# Side-chain changes in a minibinder against a Paenibacillus GAF domain-containing protein

The target, a GAF domain-containing protein from Paenibacillus, has the sequence: MTKEERDVAAVELLKLLLTSTDSDVAALGEAEAETRKLKWLLVEGGASPRTERIRQKMSDGLTGSALRSGRVIKLDSGLADKDFFKLGEAIVLTERLRAAAALPLYPSKHHALVAIIGRRRDESYSAAAMSRADEVGRLLSACWRSDAQ

The starting minibinder has the sequence: MAEKVQEMLEKLFEIYLKKEGIKFLSKKKRKKYFFKFVIKYFNVVYKLVEEYEKKTGKSVNDPKFLKKVAKKIFN

Predicted complex (target, then binder):
């Protein structure tokens, strides 16, 4: 699988992630250990051109918590705007998300990716939606494993 | 749940190939066709599996359920 074929497949899977979880935004990020930064490789459903240019510390926000713990980190509904700011998750602020979840993805031992899904409405993700997100996340990871071959 | 849906999609894909009379696919073409199949049918299959397990408490490994799903999505 070429890099271009991988990127096309990943875009389709991010679109599937949007529809399967009823999300407004889905993004795939890469954690670079050398720079300690997270960058967004692909963004679907974004409203701002700045979203793709976000660079943040890989330790920050929901995505940092997900990468550090190896667990899905879900933002519950009902948070005030000031609490959203304290999360330190730039994509939540830039895209005006009111609900979000970060899914850590590990295609290989030395390569860490993270997916984020988000809703502009204040409705947190159900267990069923998170189960669907987990399955699509596995397909996303497989794209990077297939590319490494 | 995730492995159950993936397994179901694989089995449905085999049924689809038989119905279309497709006997011979290269490994590369098979992966491409299956990927498109997954994109098209993931949401509907996932919903049917969730409903079946919720209503019946039964495993989706039932061959009768597989045939029922195939009839529903390919017609």
């Amino acid at each position: 699988m070429t890099k271009e074929e991988r990127d096309v497949a990943a875009v389709e899977l991010l679109k599937l992630l949007l529809t399967s979880t009823d999300s407004d935004v889905a993004a795939l990020g890469e954690a670079e250990a050398e720079t300690r930064k997270l960058k967004w490789l692909l963004v679907e459903g974004g409203a701002s051109p700045r979203t793709e240019r976000i660079r943040q510390k890989m330790s920050d926000g929901l995505t940092g918590s997900a990468l550090r713990s190896g667990r899905v980190i879900k933002l519950d509904s009902g948070l005030a705007d000031k609490d959203f700011f304290k999360l330190g998750e730039a994509i939540v602020l830039t895209e005006r998300l009111r609900a979000a979840a970060a899914l850590p993805l590990y295609p290989s031992k030395h390569h860490a990716l993270v997916a984020i899904i988000g809703r502009r409405r204040d409705e947190s993700y159900s267990a069923a939606a998170m189960s669907r997100a987990d399955e699509v996340g596995r397909l996303l990871s497989a794209c990077w494993r297939s590319d490494a071959q | 749940m995730a492995e159950k849906v993936q397994e179901m999609l694989e089995k449905l894909f085999e049924i689809y190939l038989k119905k279309e009379g497709i006997k011979f696919l290269s490994k590369k073409k098979r992966k491409k066709y299956f990927f498109k199949f997954v994109i098209k049918y993931f949401n509907v299959v996932y919903k049917l599996v969730e409903e079946y397990e919720k209503k019946t408490g039964k495993s989706v490994n039932d061959p009768k359920f597989l045939k029922k799903v195939a009839k529903k999505i390919f017609n």

All structures and binding outcomes here are computational predictions, and none has been measured.

## The face of the binder's second helix

The K28S/F35I/F42W variant is predicted to bind much more weakly than the starting design, which remains the working design. The model cannot place it reliably, so only the original contacts can be read. Binder F35 lies against target A9, E12 and L13, binder F42 sits among target L16, S20, E135 and V136, and binder K28 grazes target E5. Reshaping both aromatic side chains plausibly spoils the fit, although the three mutations cannot be separated.

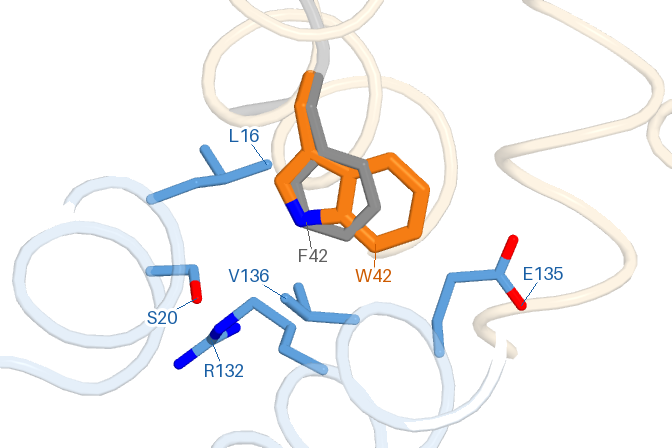
F42W, overlaid on the earlier pose near target L16, S20, E135 and V136, with the old side chain gray, the new one orange and target residues blue. These views use one predicted model apiece and draw its polar contacts as dashes; some don't hold up in repeat predictions, and the text doesn't count them.

With A2L/I39M/Y46H, modeled binding drops sharply and the binder's position becomes uncertain. Originally, binder A2 touches target E135 and binder I39 covers target E12 and L16, while binder Y46 hydrogen-bonds to target S131 and rests against R132. Histidine is shorter than tyrosine and may fall short of S131, but the other mutations could also be responsible.

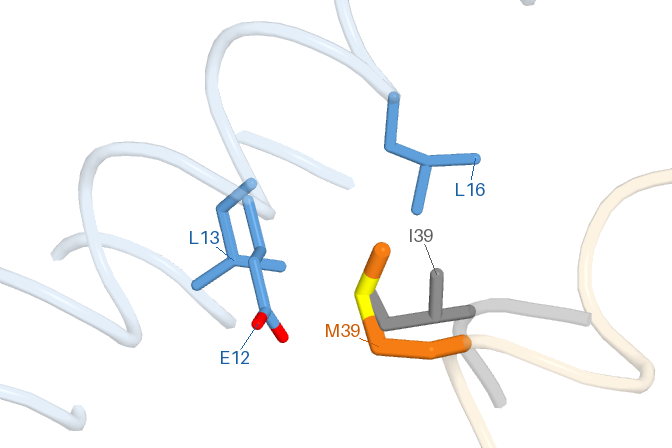
I39M beside target E12, L13 and L16.

When Q6N/F35R/Y46K is modeled, the complex is greatly destabilized and has no dependable arrangement. Binder Q6 only skims target E135, but the other mutations replace interface rings with positive charges. Arginine would likely be poorly suited to target A9 and L13, and lysine could be repelled by target R132.

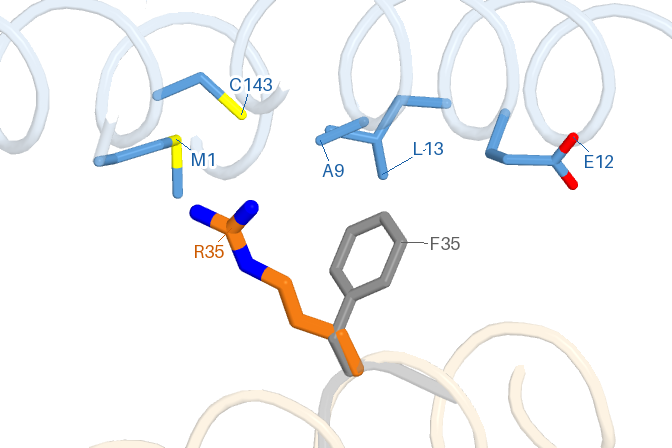
F35R, overlaid on the earlier pose near target A9, E12 and L13.

The V38R/Y46H/E50Q variant is expected to engage the target far less strongly than the working design, and its placement is unresolved. Glutamine cannot keep the salt bridge from binder E50 to target R132, and the neighboring tyrosine is replaced too. Meanwhile, a bulky charge replaces binder V38, which lightly touches the hydrophobic target L139.

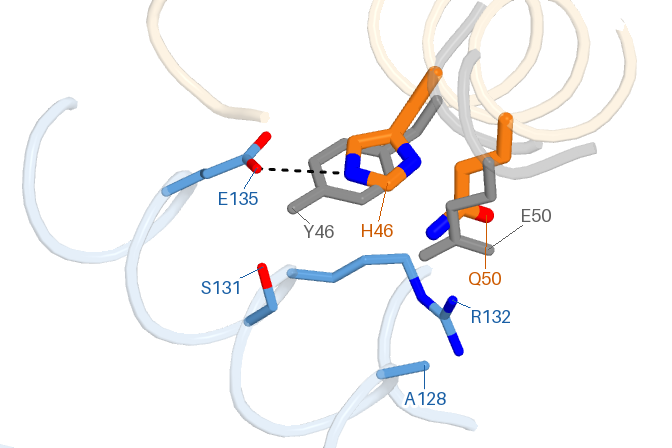
Y46H and E50Q near target S131, R132 and E135.

## The edge and middle of the second helix

K27P leaves the predicted interaction essentially undisturbed and is not carried forward. Neither lysine nor proline makes a lasting target contact from this binder position, which probably explains the tolerance.

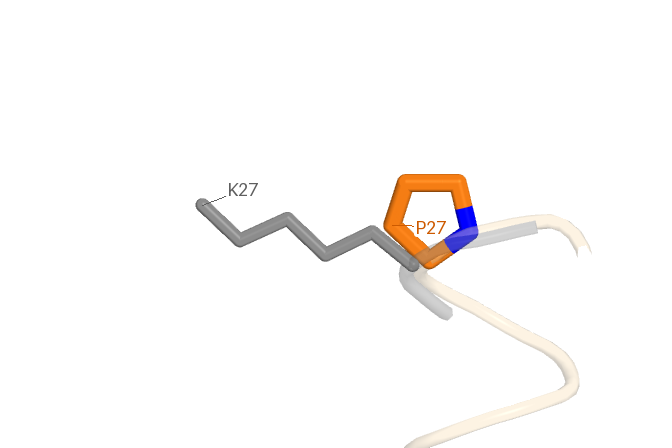
K27P, with no target residue close enough to be drawn.

The F42L variant binds far more weakly in the prediction, with no trustworthy docking. This single mutation isolates the binder ring that spans target L16 and S20 on one side and E135 and V136 on the other. Leucine is also hydrophobic, so the site appears to need the size and flat shape of phenylalanine.

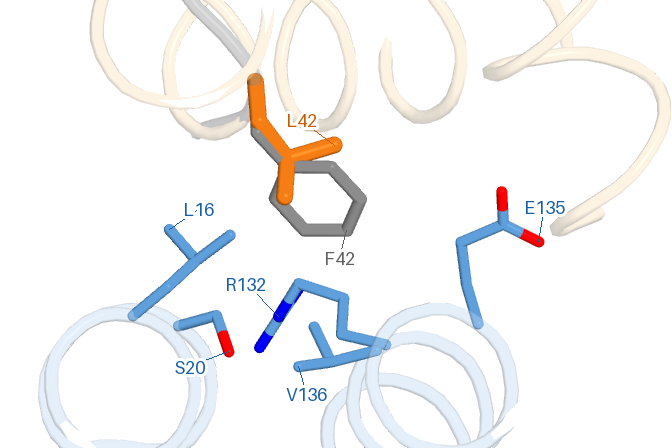
F42L, overlaid on the earlier pose among target L16, S20, E135 and V136.

For A2R/F42K/E50D, binding falls steeply according to the model, which finds no convincing complex. Lysine puts a charge where the binder's ring meets target L16 and V136, and aspartate shortens the reach toward target R132. These costs may outweigh any attraction between the new arginine and target E135.

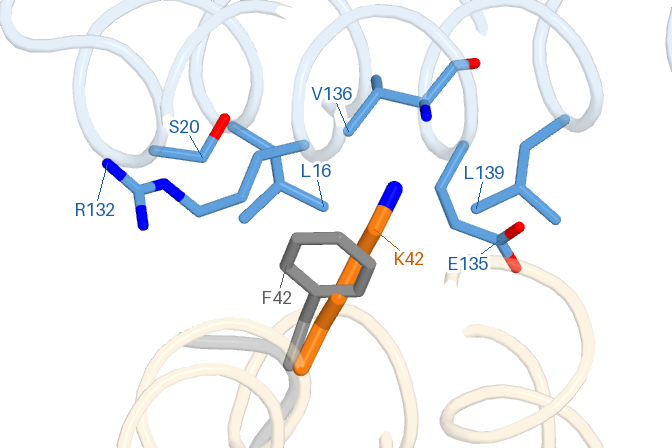
F42K, overlaid on the earlier pose near target L16, E135 and V136.

Modeling I39L/F42Y/E50I gives a severely destabilized complex of uncertain geometry. The binder changes its branching against target E12 and L16, adds a hydroxyl to the ring at position 42, and gives up the acid that pairs with target R132. The result therefore cannot be assigned to tyrosine alone.

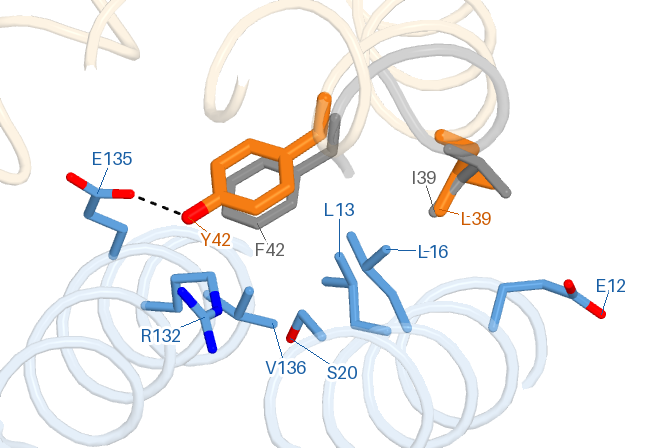
F42Y and I39L near target E12, L16, S20 and V136.

The E3Q/V38T/F42W variant is computed to engage the target much less strongly than the working design, again without a settled position. Binder E3 and V38 make only glancing contact with target R138 and L139, respectively. The bulky tryptophan is thus the likeliest cause, though it is never tested by itself.

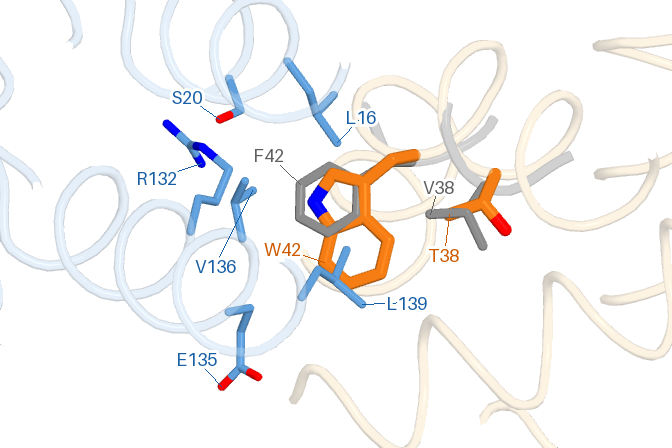
F42W and V38T near target L16, V136 and L139.

## The binder's N-terminal region

With E3Q alone, the modeled interaction is about unchanged, and the mutation is not kept. Glutamine brushes target R138, as glutamate does, and also E135. The charge on this binder loop residue seems to matter little at this stage.

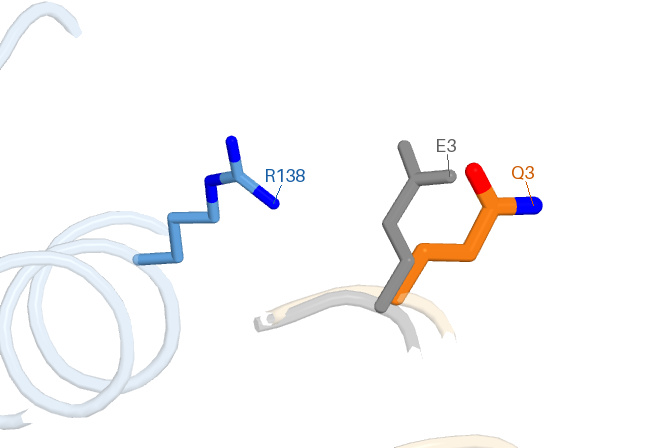
E3Q beside target R138.

The A2S/Y46E/E50L variant has a much lower predicted affinity and cannot be positioned with confidence. Serine is a small change beside target E135. The other mutations remove the binder ring and salt bridge that meet target R132, and the new glutamate apparently does not compensate.

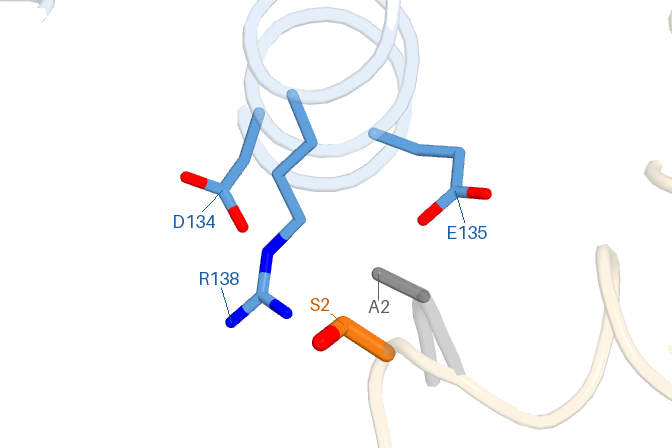
A2S, overlaid on the earlier pose near target D134, E135 and R138.

With A2S/Q6E/K28G, computed binding rises greatly, and this variant becomes the working design. Binder S2 lightly touches target D134, E135 and R138, while binder E6 settles against target L139, where glutamine had only skimmed E135. Binder G28 trades a faint contact with target E5 for a backbone hydrogen bond with target M1.

Elsewhere, binder K31 gains contact with target M1 and C143, hydrogen-bonding to the latter's backbone. Binder F35 leaves target A9 and E12, and binder F42 leaves S20. The binder seems to shift toward the target's C-terminal helix, but no single mutation can be credited.

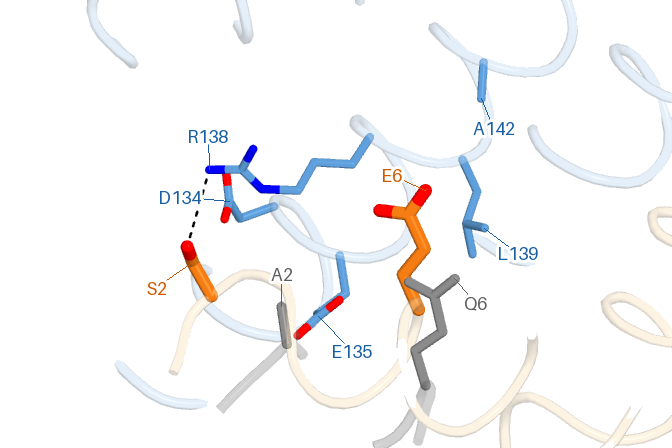
A2S and Q6E near target E135, R138 and L139.

When S2D/E6Y/G28F is modeled, the complex is strongly destabilized and its arrangement is no longer clear. The binder's new aspartate may be repelled by target D134 and E135. Its new rings could also crowd target L139 and the backbone contact with target M1.

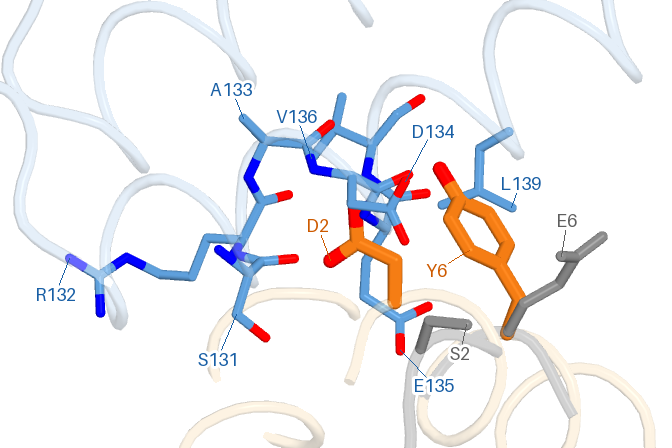
E6Y and S2D, overlaid on the earlier pose near target D134, E135 and L139.

The E6L variant is predicted to engage the target more strongly than the working design, and replaces it. Binder L6 keeps the contact with target L139, adds one with E135, and hydrogen-bonds to E135 through its backbone. A nonpolar side chain plausibly suits L139 better and removes a negative charge near E135. Binder F42 gains contact with target S20 and R132, and binder F35 with target M1, although the hydrogen bonds from binder G28 and K31 are lost.

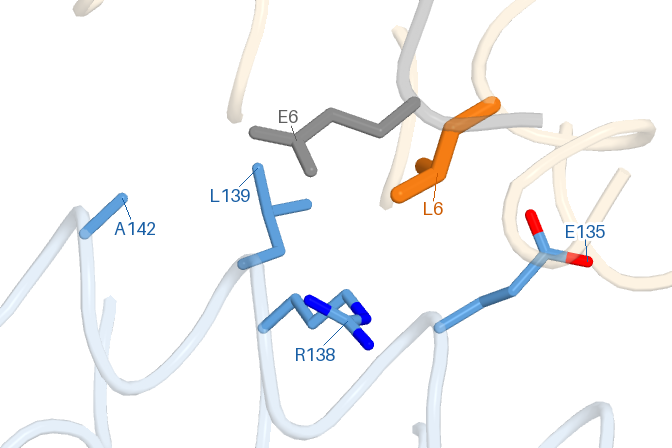
E6L beside target E135, R138 and L139.

## The surfaces around target L139 and T19

V38L badly undermines the predicted interaction. Both side chains touch target L139, but with leucine, binder F35 moves back toward target A9, E12 and L13. Binder E3 loses the salt bridge it has by now formed with target R138, and binder V5 loses its backbone hydrogen bond to target E135. The extra bulk may push the N-terminal region away from the target.

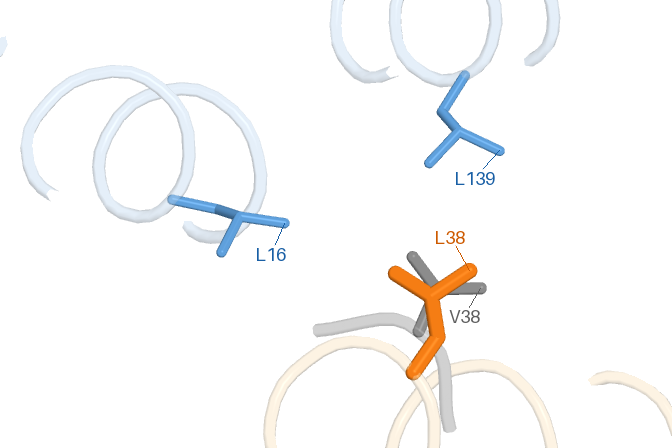
V38L near target L16 and L139.

The K4H/F35Y/N43K variant binds much more weakly in the model. Binder H4 grazes target E135, as lysine did. Binder Y35 exchanges target M1 for L13 and hydrogen-bonds to the backbone of L139 and C143, while binder K43 keeps the hydrogen bond to target T19 and trades S20 for L16. These local contacts do not explain the decline, but the loss of backbone hydrogen bonds from binder V5 and L6 to target E135 may contribute.

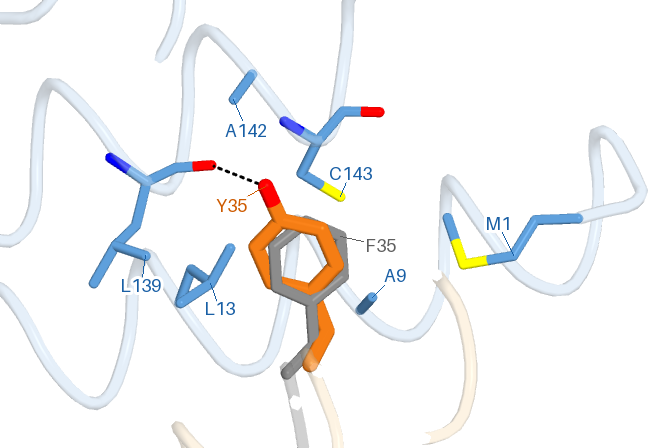
F35Y among target L13, L139 and C143.

With E3G/F35L/V38A, modeled binding rises, and all three mutations enter the working design. Binder G3 gives up the salt bridge to target R138. Binder L35 keeps target M1 and L139 but releases C143, and binder A38 still touches L139. Binder L6 now reaches target R138, and binder K31 hydrogen-bonds to the backbone of target R145. Smaller side chains may let the helices seat more closely, consistent with V38L, though none of these mutations is isolated.

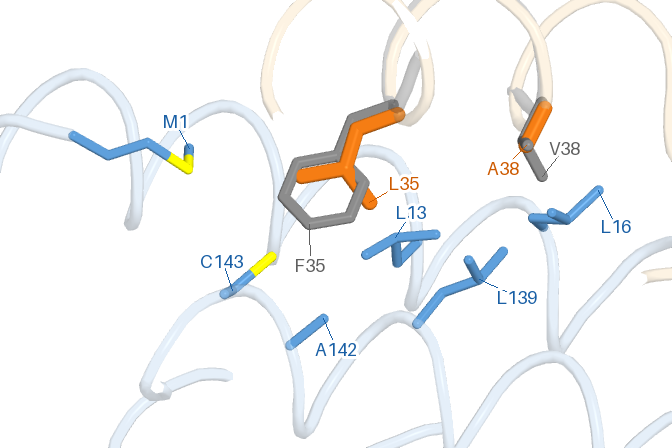
F35L and V38A near target M1, L139 and C143.

When M1L/K27P/N43F is modeled, the complex is heavily destabilized. Binder M1 hydrogen-bonds through its backbone to target R138, whereas leucine there keeps no regular contact. Binder position 27 merely shifts a faint touch from target D147 to A148. Binder F43 covers target L16, T19 and S20 but loses the hydrogen bond to T19. Despite new hydrogen bonds elsewhere, binder L6, L35 and I39 lose packing against target E135, L139 and E12, respectively, suggesting a poorer overall fit.

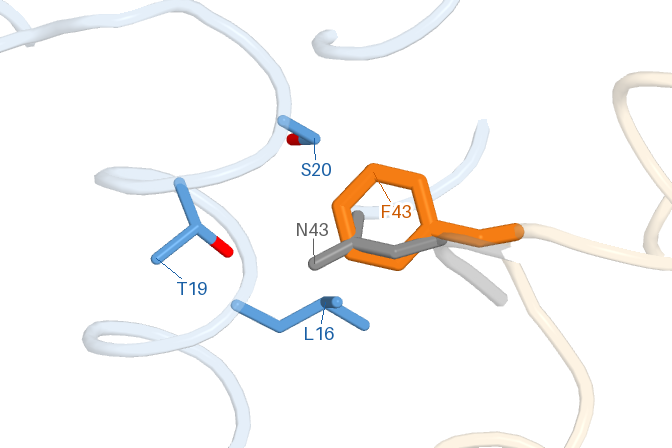
N43F beside target L16, T19 and S20.

## What the target asks of a binder

The best design carries A2S/E3G/Q6L/K28G/F35L/V38A. It has a confidently modeled interface and is predicted to bind far more strongly than the starting design.

Its sequence is: MSGKVLEMLEKLFEIYLKKEGIKFLSKGKRKKYFLKFAIKYFNVVYKLVEEYEKKTGKSVNDPKFLKKVAKKIFN

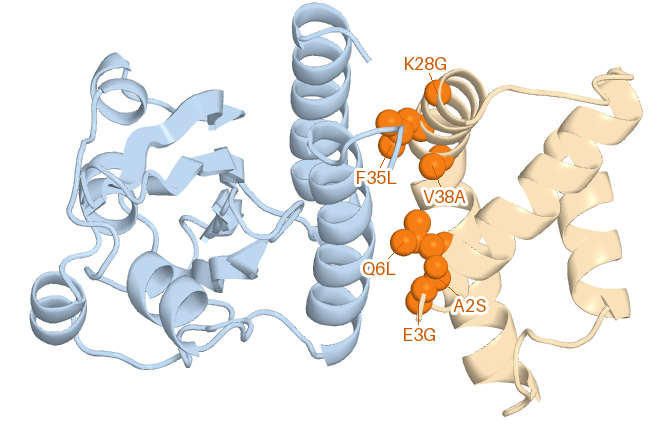
The final complex, with the target pale blue, the binder pale orange and the side chains that differ from the start shown as orange spheres.

The predictions favor phenylalanine at binder position 42, between target L16 and V136, with binder I39 against target E12 and L13. Around target L139 they favor compact nonpolar side chains: leucine at binder positions 6 and 35 and alanine at 38. The evidence is most direct for positions 6, 38 and 42, where single mutations are tested.

Polar contacts border this core. Binder N43 hydrogen-bonds to target T19, and binder Y46 and E50 meet target R132, although their value is inferred only from combined mutations. Binder K31 and K32 pair with target D147 and E5, and the backbone of binder M1, V5 and L6 hydrogen-bonds to target R138 or E135.

The predictions argue against replacing binder F42, enlarging position 38, putting charges into the hydrophobic core, or disturbing the contacts with target T19, R132 and E135. They favor a close fit that preserves these contacts over bulkier side chains that add local ones.